# Fitting a nanobody to an aromatic, charged surface

A surface that mixes aromatic rings with charged side chains poses two problems for a binder: covering nonpolar atoms closely, and finding partners for any polar groups it takes away from water. The largely helical site considered here, on an RxLR effector protein from the Patescibacteria group, is such a surface. The structures and outcomes that follow are a model's predictions, plausible but untested by experiment.

Target sequence, possibly a single domain: MKLGDFARKHKTLFWSTNAYDQLDERAVVEAVLNYGDWETVKELFSIIGIKRTAEVFREWTRPELSRTNYYPKITHYFRLYFDRYAH

Starting nanobody (VHH): QVQLVESGGGSVQAGGSLRLSCAASGYISSDFSTGWFRQAPGKEREGVAALSWSRGKTYYADSVKGRFTVSLDNAKNTVYLQMNSLKPEDTALYYCAAVDLGGYFPPLPEIMDYWGQGTQVTVSA

The predicted pose of the binder on its target:
């Protein structure tokens, strides 16, 4: 399944666009981790892999960034989750 | 501030059932989630089941799916864990825990804001 097909299936997470095939991986990961339920998160892992999801998440939650698009508790949760399961 | 009190633990034969309760008191937010954890001797504490109070979404560890059911009695601010078809492997100290972060599962011990003191479940072969 391509990311555009995944975004189309979960369009409530991508309310700001109908151009699902133009969504990049960063935008998809941000929406799913911030707003998706656990089943949606697992589906994302099956498409791009847990390691790749963690890489994207870590890149855009680096402490050096002046701002992030992730909610603070979401950041805290997924840092712990990926440290445990996605070395 | 929230307090959690577990009850309902005990001893049962394999194949039997128990129902655990987790009564919550204090300020309960709209994003409140309750998780059940267990810890057997010599093992790490593991998440077993969880429930989002506002969304009604549930989580179950693979080892308990189909056997355990988590539910909420909103009027009593109490979460239940119905444990059926119990196995000796389910023997553990069971903890109720809660976090003001709805919908994120599996539950991780490090994210929980509130903990109960635990209730023992012992399943005999």

Numbering is sequential along each chain and follows no antibody scheme. The starting binder makes most of its contacts through its CDR3 loop, which lies across the target's Trp38 and a helical stretch from Lys73 to Arg84. Each variant is made from the running best and compared with it, and all replacements are in the binder.

## Variant 1

The combination p.Tyr59Val + p.Phe105Met + p.Leu108Ser is predicted to be deleterious. In the starting binder, Tyr59 in CDR2 grazes the target's Trp38. In CDR3, Phe105 rests against that tryptophan, while Leu108 lies against the target's Tyr77, Leu80 and Tyr81. The variant cannot be placed reliably on the target, so its new contacts are unknown. Losing two rings and a leucine probably removes too much nonpolar surface, though no single replacement can be blamed.

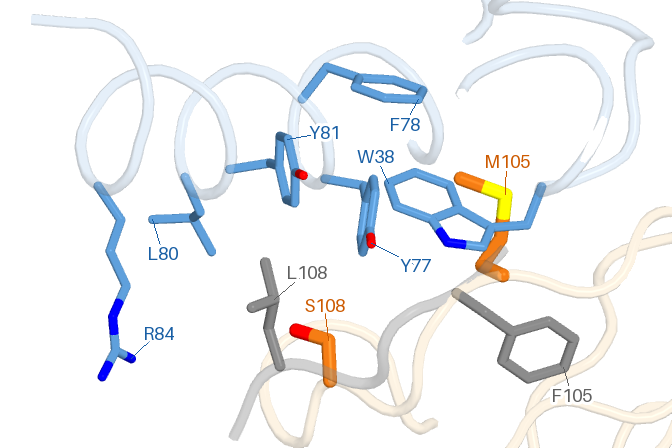
p.Phe105Met and p.Leu108Ser near the target's Trp38, Tyr77, Leu80 and Tyr81, with old side chains gray, new ones orange and target residues blue. The close-ups each come from a single predicted structure, whose polar contacts are dashed; the text follows the consensus of the predictions, so the two can differ.

## Variant 2

For p.Phe105Trp + p.Leu108Lys + p.Ile111Gln, the predicted effect is deleterious. Ile111, also in CDR3, originally sits against the target's His76 and Tyr77. Again no dependable binding mode emerges. Lysine and glutamine are costly to bury without polar partners, and the larger ring at 105 may not fit, but these possibilities cannot be separated.

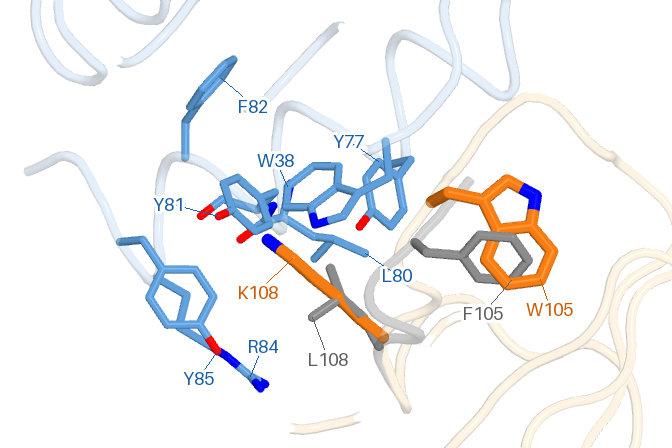
p.Phe105Trp and p.Leu108Lys, laid onto the earlier design's pose, near the target's Trp38, Tyr77, Leu80 and Tyr81.

## Variant 3

The replacement p.Glu110Ser is predicted to be neutral. Glu110 in CDR3 touches the target's Leu80 and forms a salt bridge with its Arg84, whereas serine only brushes His76 and Leu80. The ion pair apparently contributes little, as often happens when water competes for both charges.

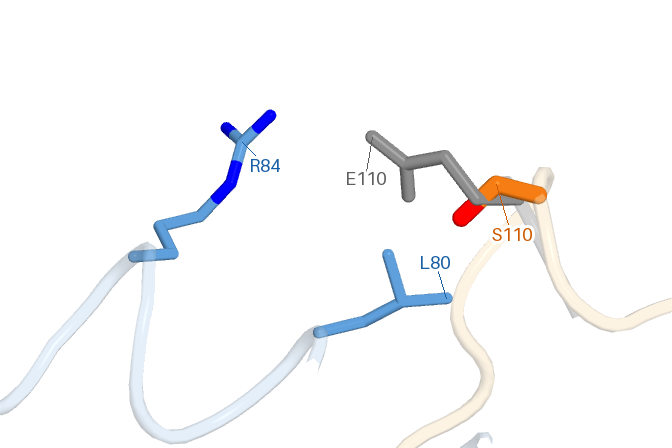
p.Glu110Ser beside the target's Leu80 and Arg84.

## Variant 4

On its own, p.Leu108Ser is predicted to be deleterious. Leucine spans the target's Tyr77, Leu80 and Tyr81, and with serine the model finds no convincing arrangement of the complex. A small hydroxyl-bearing side chain probably leaves this hydrophobic patch uncovered. This replacement could suffice to explain variant 1, although that does not show its companions to be harmless.

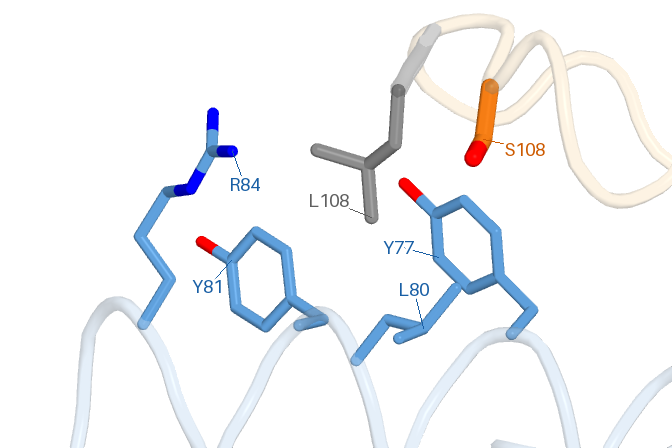
p.Leu108Ser beside the target's Tyr77, Leu80, Tyr81 and Arg84.

## Variant 5

The prediction for p.Asp100Asn is neutral. Both residues hydrogen-bond to the target's Lys73 through the CDR3 backbone, which may explain why the side-chain charge matters little. Elsewhere, the salt bridge from the binder's Lys57 to the target's Asp37 disappears without evident cost.

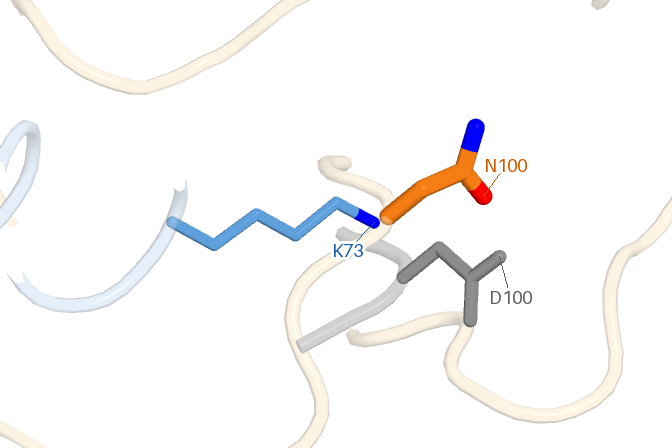
p.Asp100Asn beside the target's Lys73.

## Variant 6

The replacement p.Ile111Phe is predicted to be beneficial. Phenylalanine keeps isoleucine's contacts with the target's His76 and Tyr77 and extends to Lys73 and Leu80. These residues lie on neighboring turns of one helical face, and a broad ring seems to cover them better than a short, branched chain. Even lysine suits such a partner, since its charge sits at the end of a hydrocarbon stem. Phe111 is carried forward in the new running best.

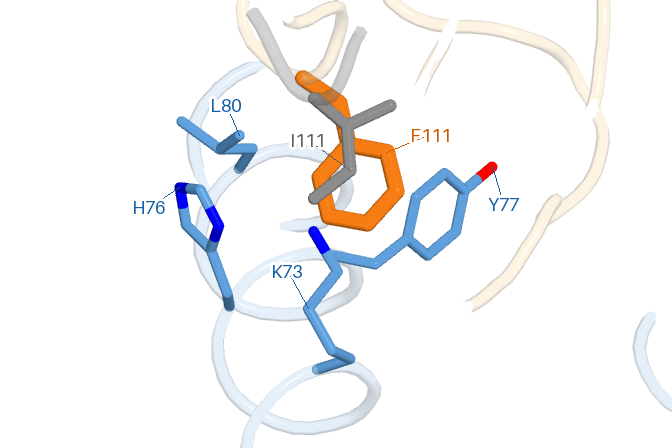
p.Ile111Phe beside the target's Lys73, His76, Tyr77 and Leu80.

## Variant 7

Together, p.Tyr104Leu + p.Phe105Ile + p.Phe111Ile are predicted to be strongly deleterious. In the running best, Tyr104 has no consistent partner, Phe105 meets the target's Trp38, and Phe111 covers the helical face. With all three CDR3 rings made aliphatic, the binder's position becomes uncertain. Reversing the gain at 111 probably accounts for some of the loss. Because the starting binder has a defined pose with Ile111, the changes at 104 or 105 are likely to contribute too.

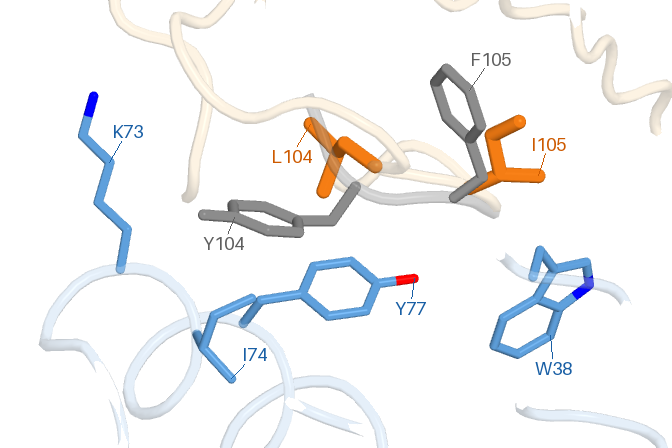
p.Phe105Ile and p.Tyr104Leu near the target's Trp38, Lys73, Ile74 and Tyr77.

## Variant 8

The predicted effect of p.Leu101Phe is beneficial. In the running best, this CDR3 leucine only skims the target's Lys73, while phenylalanine lies against both Lys73 and Ile74. The longer, flatter side chain probably reaches nonpolar surface that leucine leaves open. Phe101 joins Phe111 in the running best.

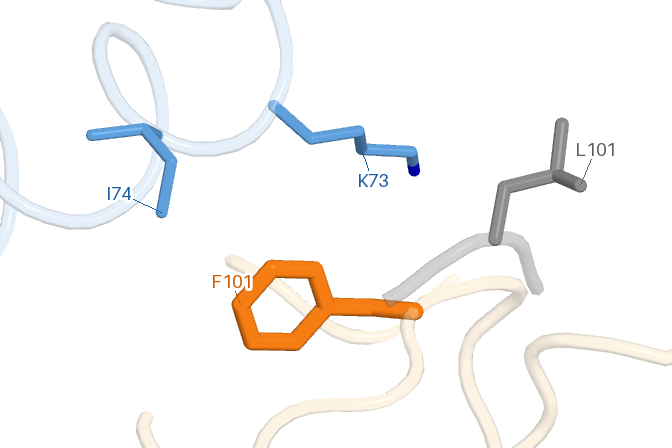
p.Leu101Phe beside the target's Lys73 and Ile74.

## Variant 9

The replacement p.Leu108Arg is predicted to be strongly deleterious. Leu108 now contacts the target's Arg84 as well as Tyr77, Leu80 and Tyr81, and the arginine variant has no trustworthy pose. Arginine would plausibly bring a charge into a hydrophobic patch, close to another positive charge. Taken with the serine result, this suggests that size alone is insufficient and that the position needs nonpolar character.

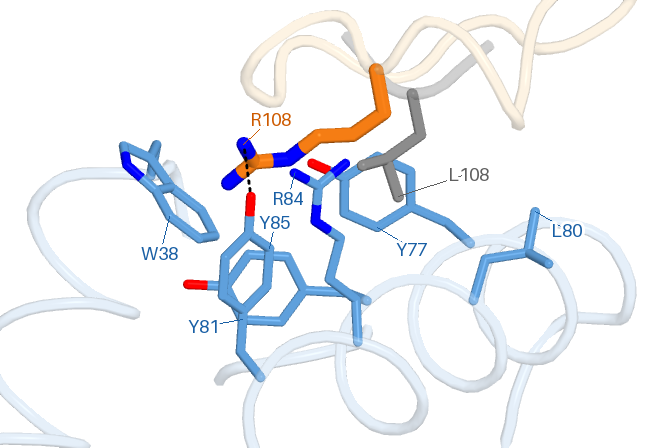
p.Leu108Arg near the target's Tyr77, Leu80, Tyr81 and Arg84.

## Variant 10

As a set, p.Asp100Tyr + p.Phe101Gly + p.Phe111Thr are predicted to be deleterious. Tyr100 forms a backbone hydrogen bond to the target's Lys73, which Asp100 merely grazes in the running best. However, Gly101 loses the contacts with Lys73 and Ile74, and Thr111 only brushes Tyr77 and Leu80. The binder's Tyr104 also leaves the target's Trp38, and its Asp113 loses a salt bridge to Lys73. Removing both newly gained rings is the likeliest cause.

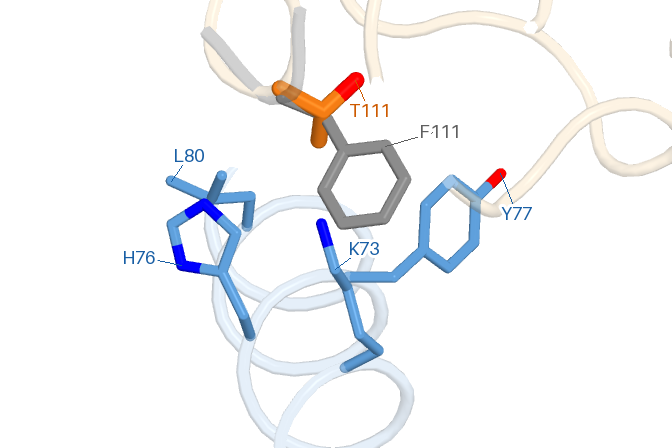
p.Phe111Thr beside the target's Lys73, His76, Tyr77 and Leu80.

## Variant 11

For p.Leu108Thr + p.Pro109Gly + p.Phe111His, the prediction is strongly deleterious. The model cannot settle on a placement for this binder. Two hydrophobic side chains facing the target's Tyr77 and Leu80 become more polar. Pro109 has only a glancing contact with the target's Arg84, but exchanging it for glycine may loosen the loop. Any of the three could contribute.

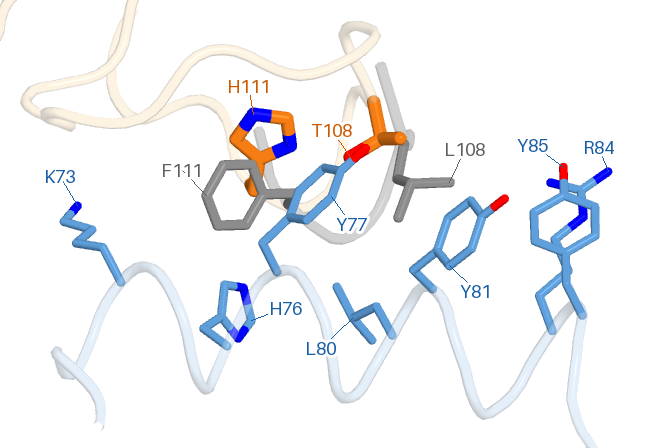
p.Phe111His and p.Leu108Thr near the target's His76, Tyr77, Leu80 and Tyr81.

## Variant 12

The combination p.Phe105Val + p.Pro106Met + p.Phe111Val is predicted to be strongly deleterious. Phe105 contacts the target's Trp38, Tyr77 and Phe78, and valine holds none of them. Val111 retains only Tyr77. Met106 keeps proline's Trp38 contact and backbone hydrogen bond to Tyr77, and adds Tyr81. The binder's Lys57, Asp100 and Tyr104 gain contacts, while Asp113 loses its salt bridge. Valine is hydrophobic, but it appears too short to stand in for these rings.

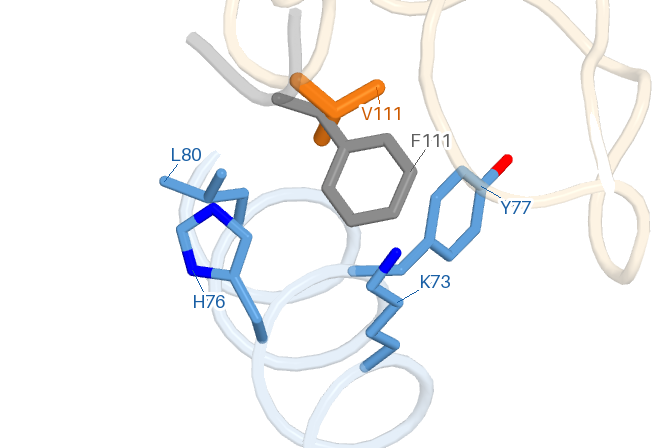
p.Phe111Val beside the target's Lys73, His76, Tyr77 and Leu80.

## Variant 13

The effect of p.Ser33Thr + p.Ser52Thr + p.Phe111Tyr is predicted to be deleterious. Positions 33 in CDR1 and 52 in CDR2 make no lasting target contact before or after. Tyr111 stays against the target's His76, Tyr77 and Leu80, and hydrogen-bonds to the backbone of Lys73. The binder's Asp100 gains its backbone bond to that lysine, while Asp113 loses its salt bridge. The contacts do not clearly explain the decline: the hydroxyl may be costly to bury, or the threonines may disturb the loops.

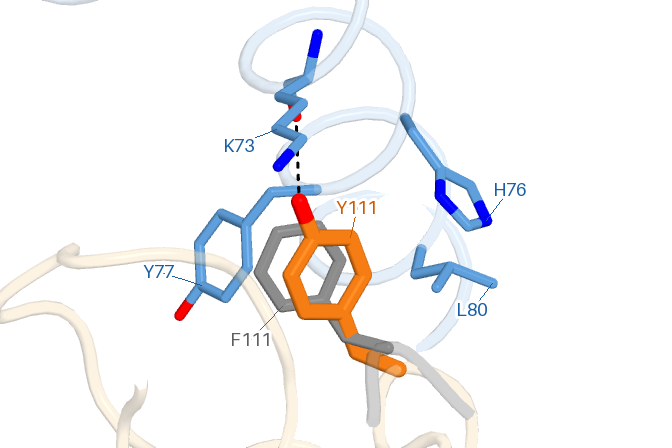
p.Phe111Tyr beside the target's Lys73, His76, Tyr77 and Leu80.

## Variant 14

The replacement p.Asp31Asn is predicted to be neutral. Neither side chain at this CDR1 position engages the target consistently, so removing the charge presumably leaves the interface undisturbed.

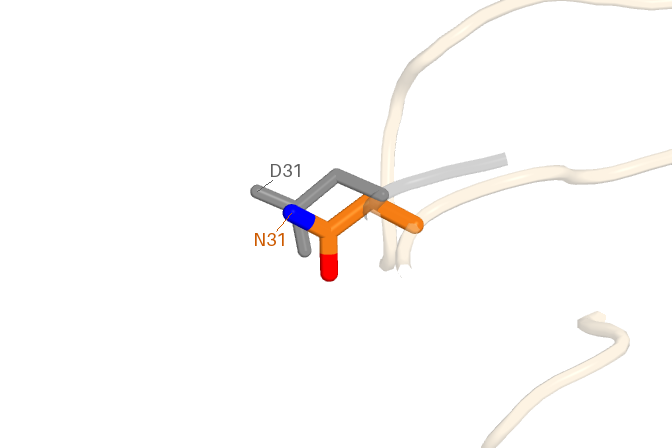
p.Asp31Asn, with no target residue close enough to be drawn.

## Variant 15

The prediction for p.Pro106Thr is deleterious. Threonine preserves both the contact with the target's Trp38 and the backbone hydrogen bond to Tyr77, so lost contacts do not account for the result. Proline restricts backbone rotation, and one possibility is that it holds CDR3 in a shape suited to the site.

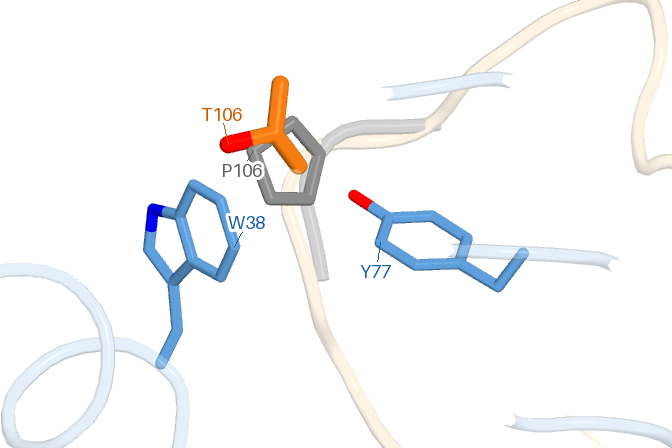
p.Pro106Thr beside the target's Trp38 and Tyr77.

## Variant 16

The predicted effect of p.Glu110Gln is neutral. Glutamine keeps the contact with the target's Leu80 but cannot form the salt bridge with Arg84. Like serine at this position, it suggests that the ion pair is dispensable.

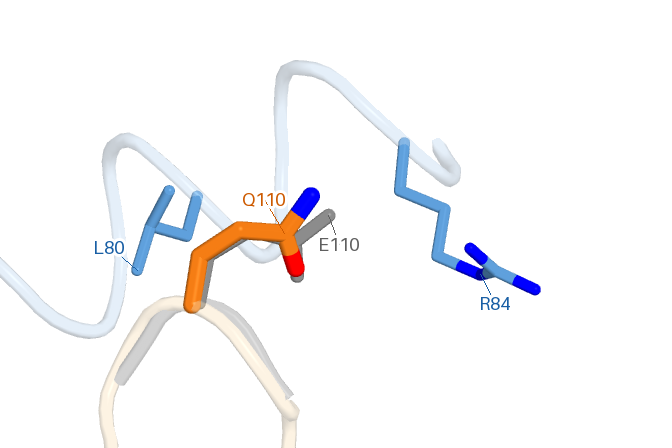
p.Glu110Gln beside the target's Leu80 and Arg84.

## Variant 17

Combined, p.Phe101Met + p.Pro106Leu + p.Asp113Leu are predicted to be strongly deleterious. Met101 adds the target's Tyr77 to its Lys73 and Ile74 contacts. Leu106 meets Trp38 and Tyr81 but loses the backbone bond to Tyr77, and Leu113 gives up the salt bridge to Lys73.

The binder also moves on the target. Its Gly103 and Tyr104 form hydrogen bonds to the target's backbone at Trp38, Val32 and Leu33, while Phe105 parts from Tyr77 and Leu108 from both Tyr77 and Leu80. The new bonds seemingly fail to compensate for this disrupted packing, though the replacement responsible is unclear.

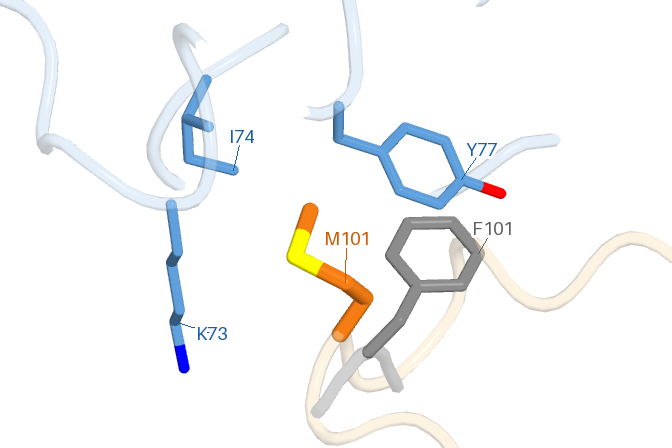
p.Phe101Met near the target's Lys73, Ile74 and Tyr77, with the old binder laid onto the new pose.

## Variant 18

The combination p.Phe32Leu + p.Gly103Arg + p.Tyr104Ala is predicted to be beneficial. Position 32 in CDR1 has no regular target partner with either residue. Arg103 hydrogen-bonds to the backbone of the target's Asn34, where glycine offered no stable contact. Tyr104 lay against the target's Asp37 and Trp38, whereas alanine only grazes Trp38.

Nearby, the binder's Phe101 gains the target's Tyr77, Phe105 gains Asp37, and Asp100 regains its backbone bond to Lys73. Trimming the tyrosine may let the loop settle while arginine supplies a polar anchor, but neither effect is isolated. All three replacements are carried forward.

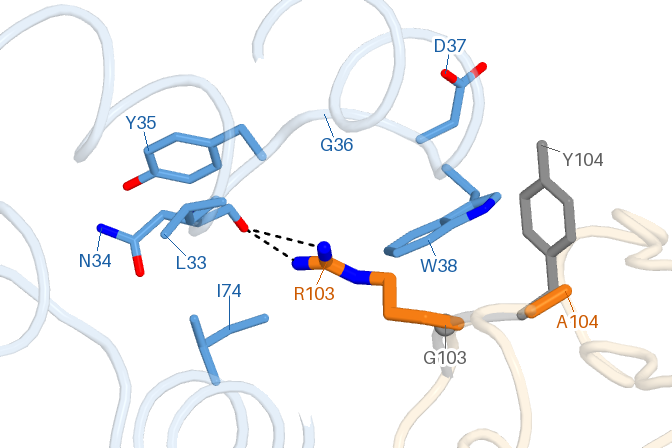
p.Gly103Arg and p.Tyr104Ala near the target's Asn34, Asp37 and Trp38.

## The resulting design

Variant 18 is the best design overall, carrying p.Phe32Leu + p.Leu101Phe + p.Gly103Arg + p.Tyr104Ala + p.Ile111Phe. It is predicted to be far better than the starting binder, and its interface is modelled with confidence.

Final sequence: QVQLVESGGGSVQAGGSLRLSCAASGYISSDLSTGWFRQAPGKEREGVAALSWSRGKTYYADSVKGRFTVSLDNAKNTVYLQMNSLKPEDTALYYCAAVDFGRAFPPLPEFMDYWGQGTQVTVSA

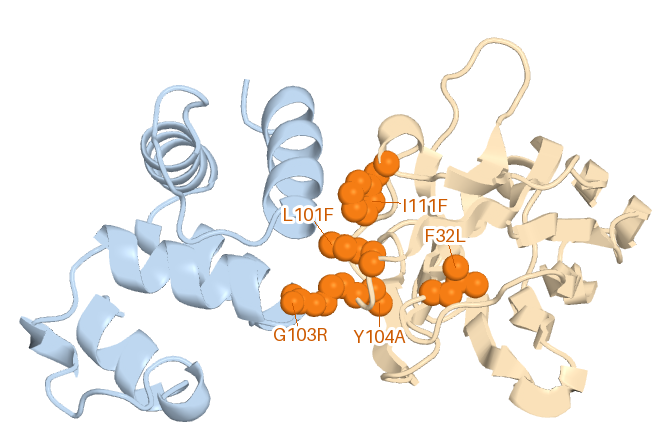
The whole final complex, with the target pale blue, the binder pale orange and side chains that differ from the start shown as orange spheres.

## What the target asks of a binder

The predictions favor a CDR3 that spreads nonpolar side chains around the target's Tyr77. Single replacements support phenylalanine at binder position 111, across the target's Lys73, His76, Tyr77 and Leu80, and at 101, against Lys73 and Ile74. They also support leucine at 108, over Tyr77, Leu80 and Tyr81, and proline at 106, beside Trp38. Phe105 appears worth keeping against the target's Trp38, Tyr77 and Phe78, although it is only ever changed alongside other residues.

Polar contacts seem more negotiable. The binder's Asp100 and Glu110 tolerate uncharged replacements, while the value of Asp113's salt bridge to the target's Lys73 is never tested alone. Arg103, reaching the backbone of the target's Asn34, is favored as part of a set with Ala104 and Leu32.

The predictions argue against polar or charged side chains at 108, smaller residues in place of the three interface phenylalanines, and loss of Pro106. Above all, they disfavor giving up close hydrophobic packing, even when new hydrogen bonds appear in return.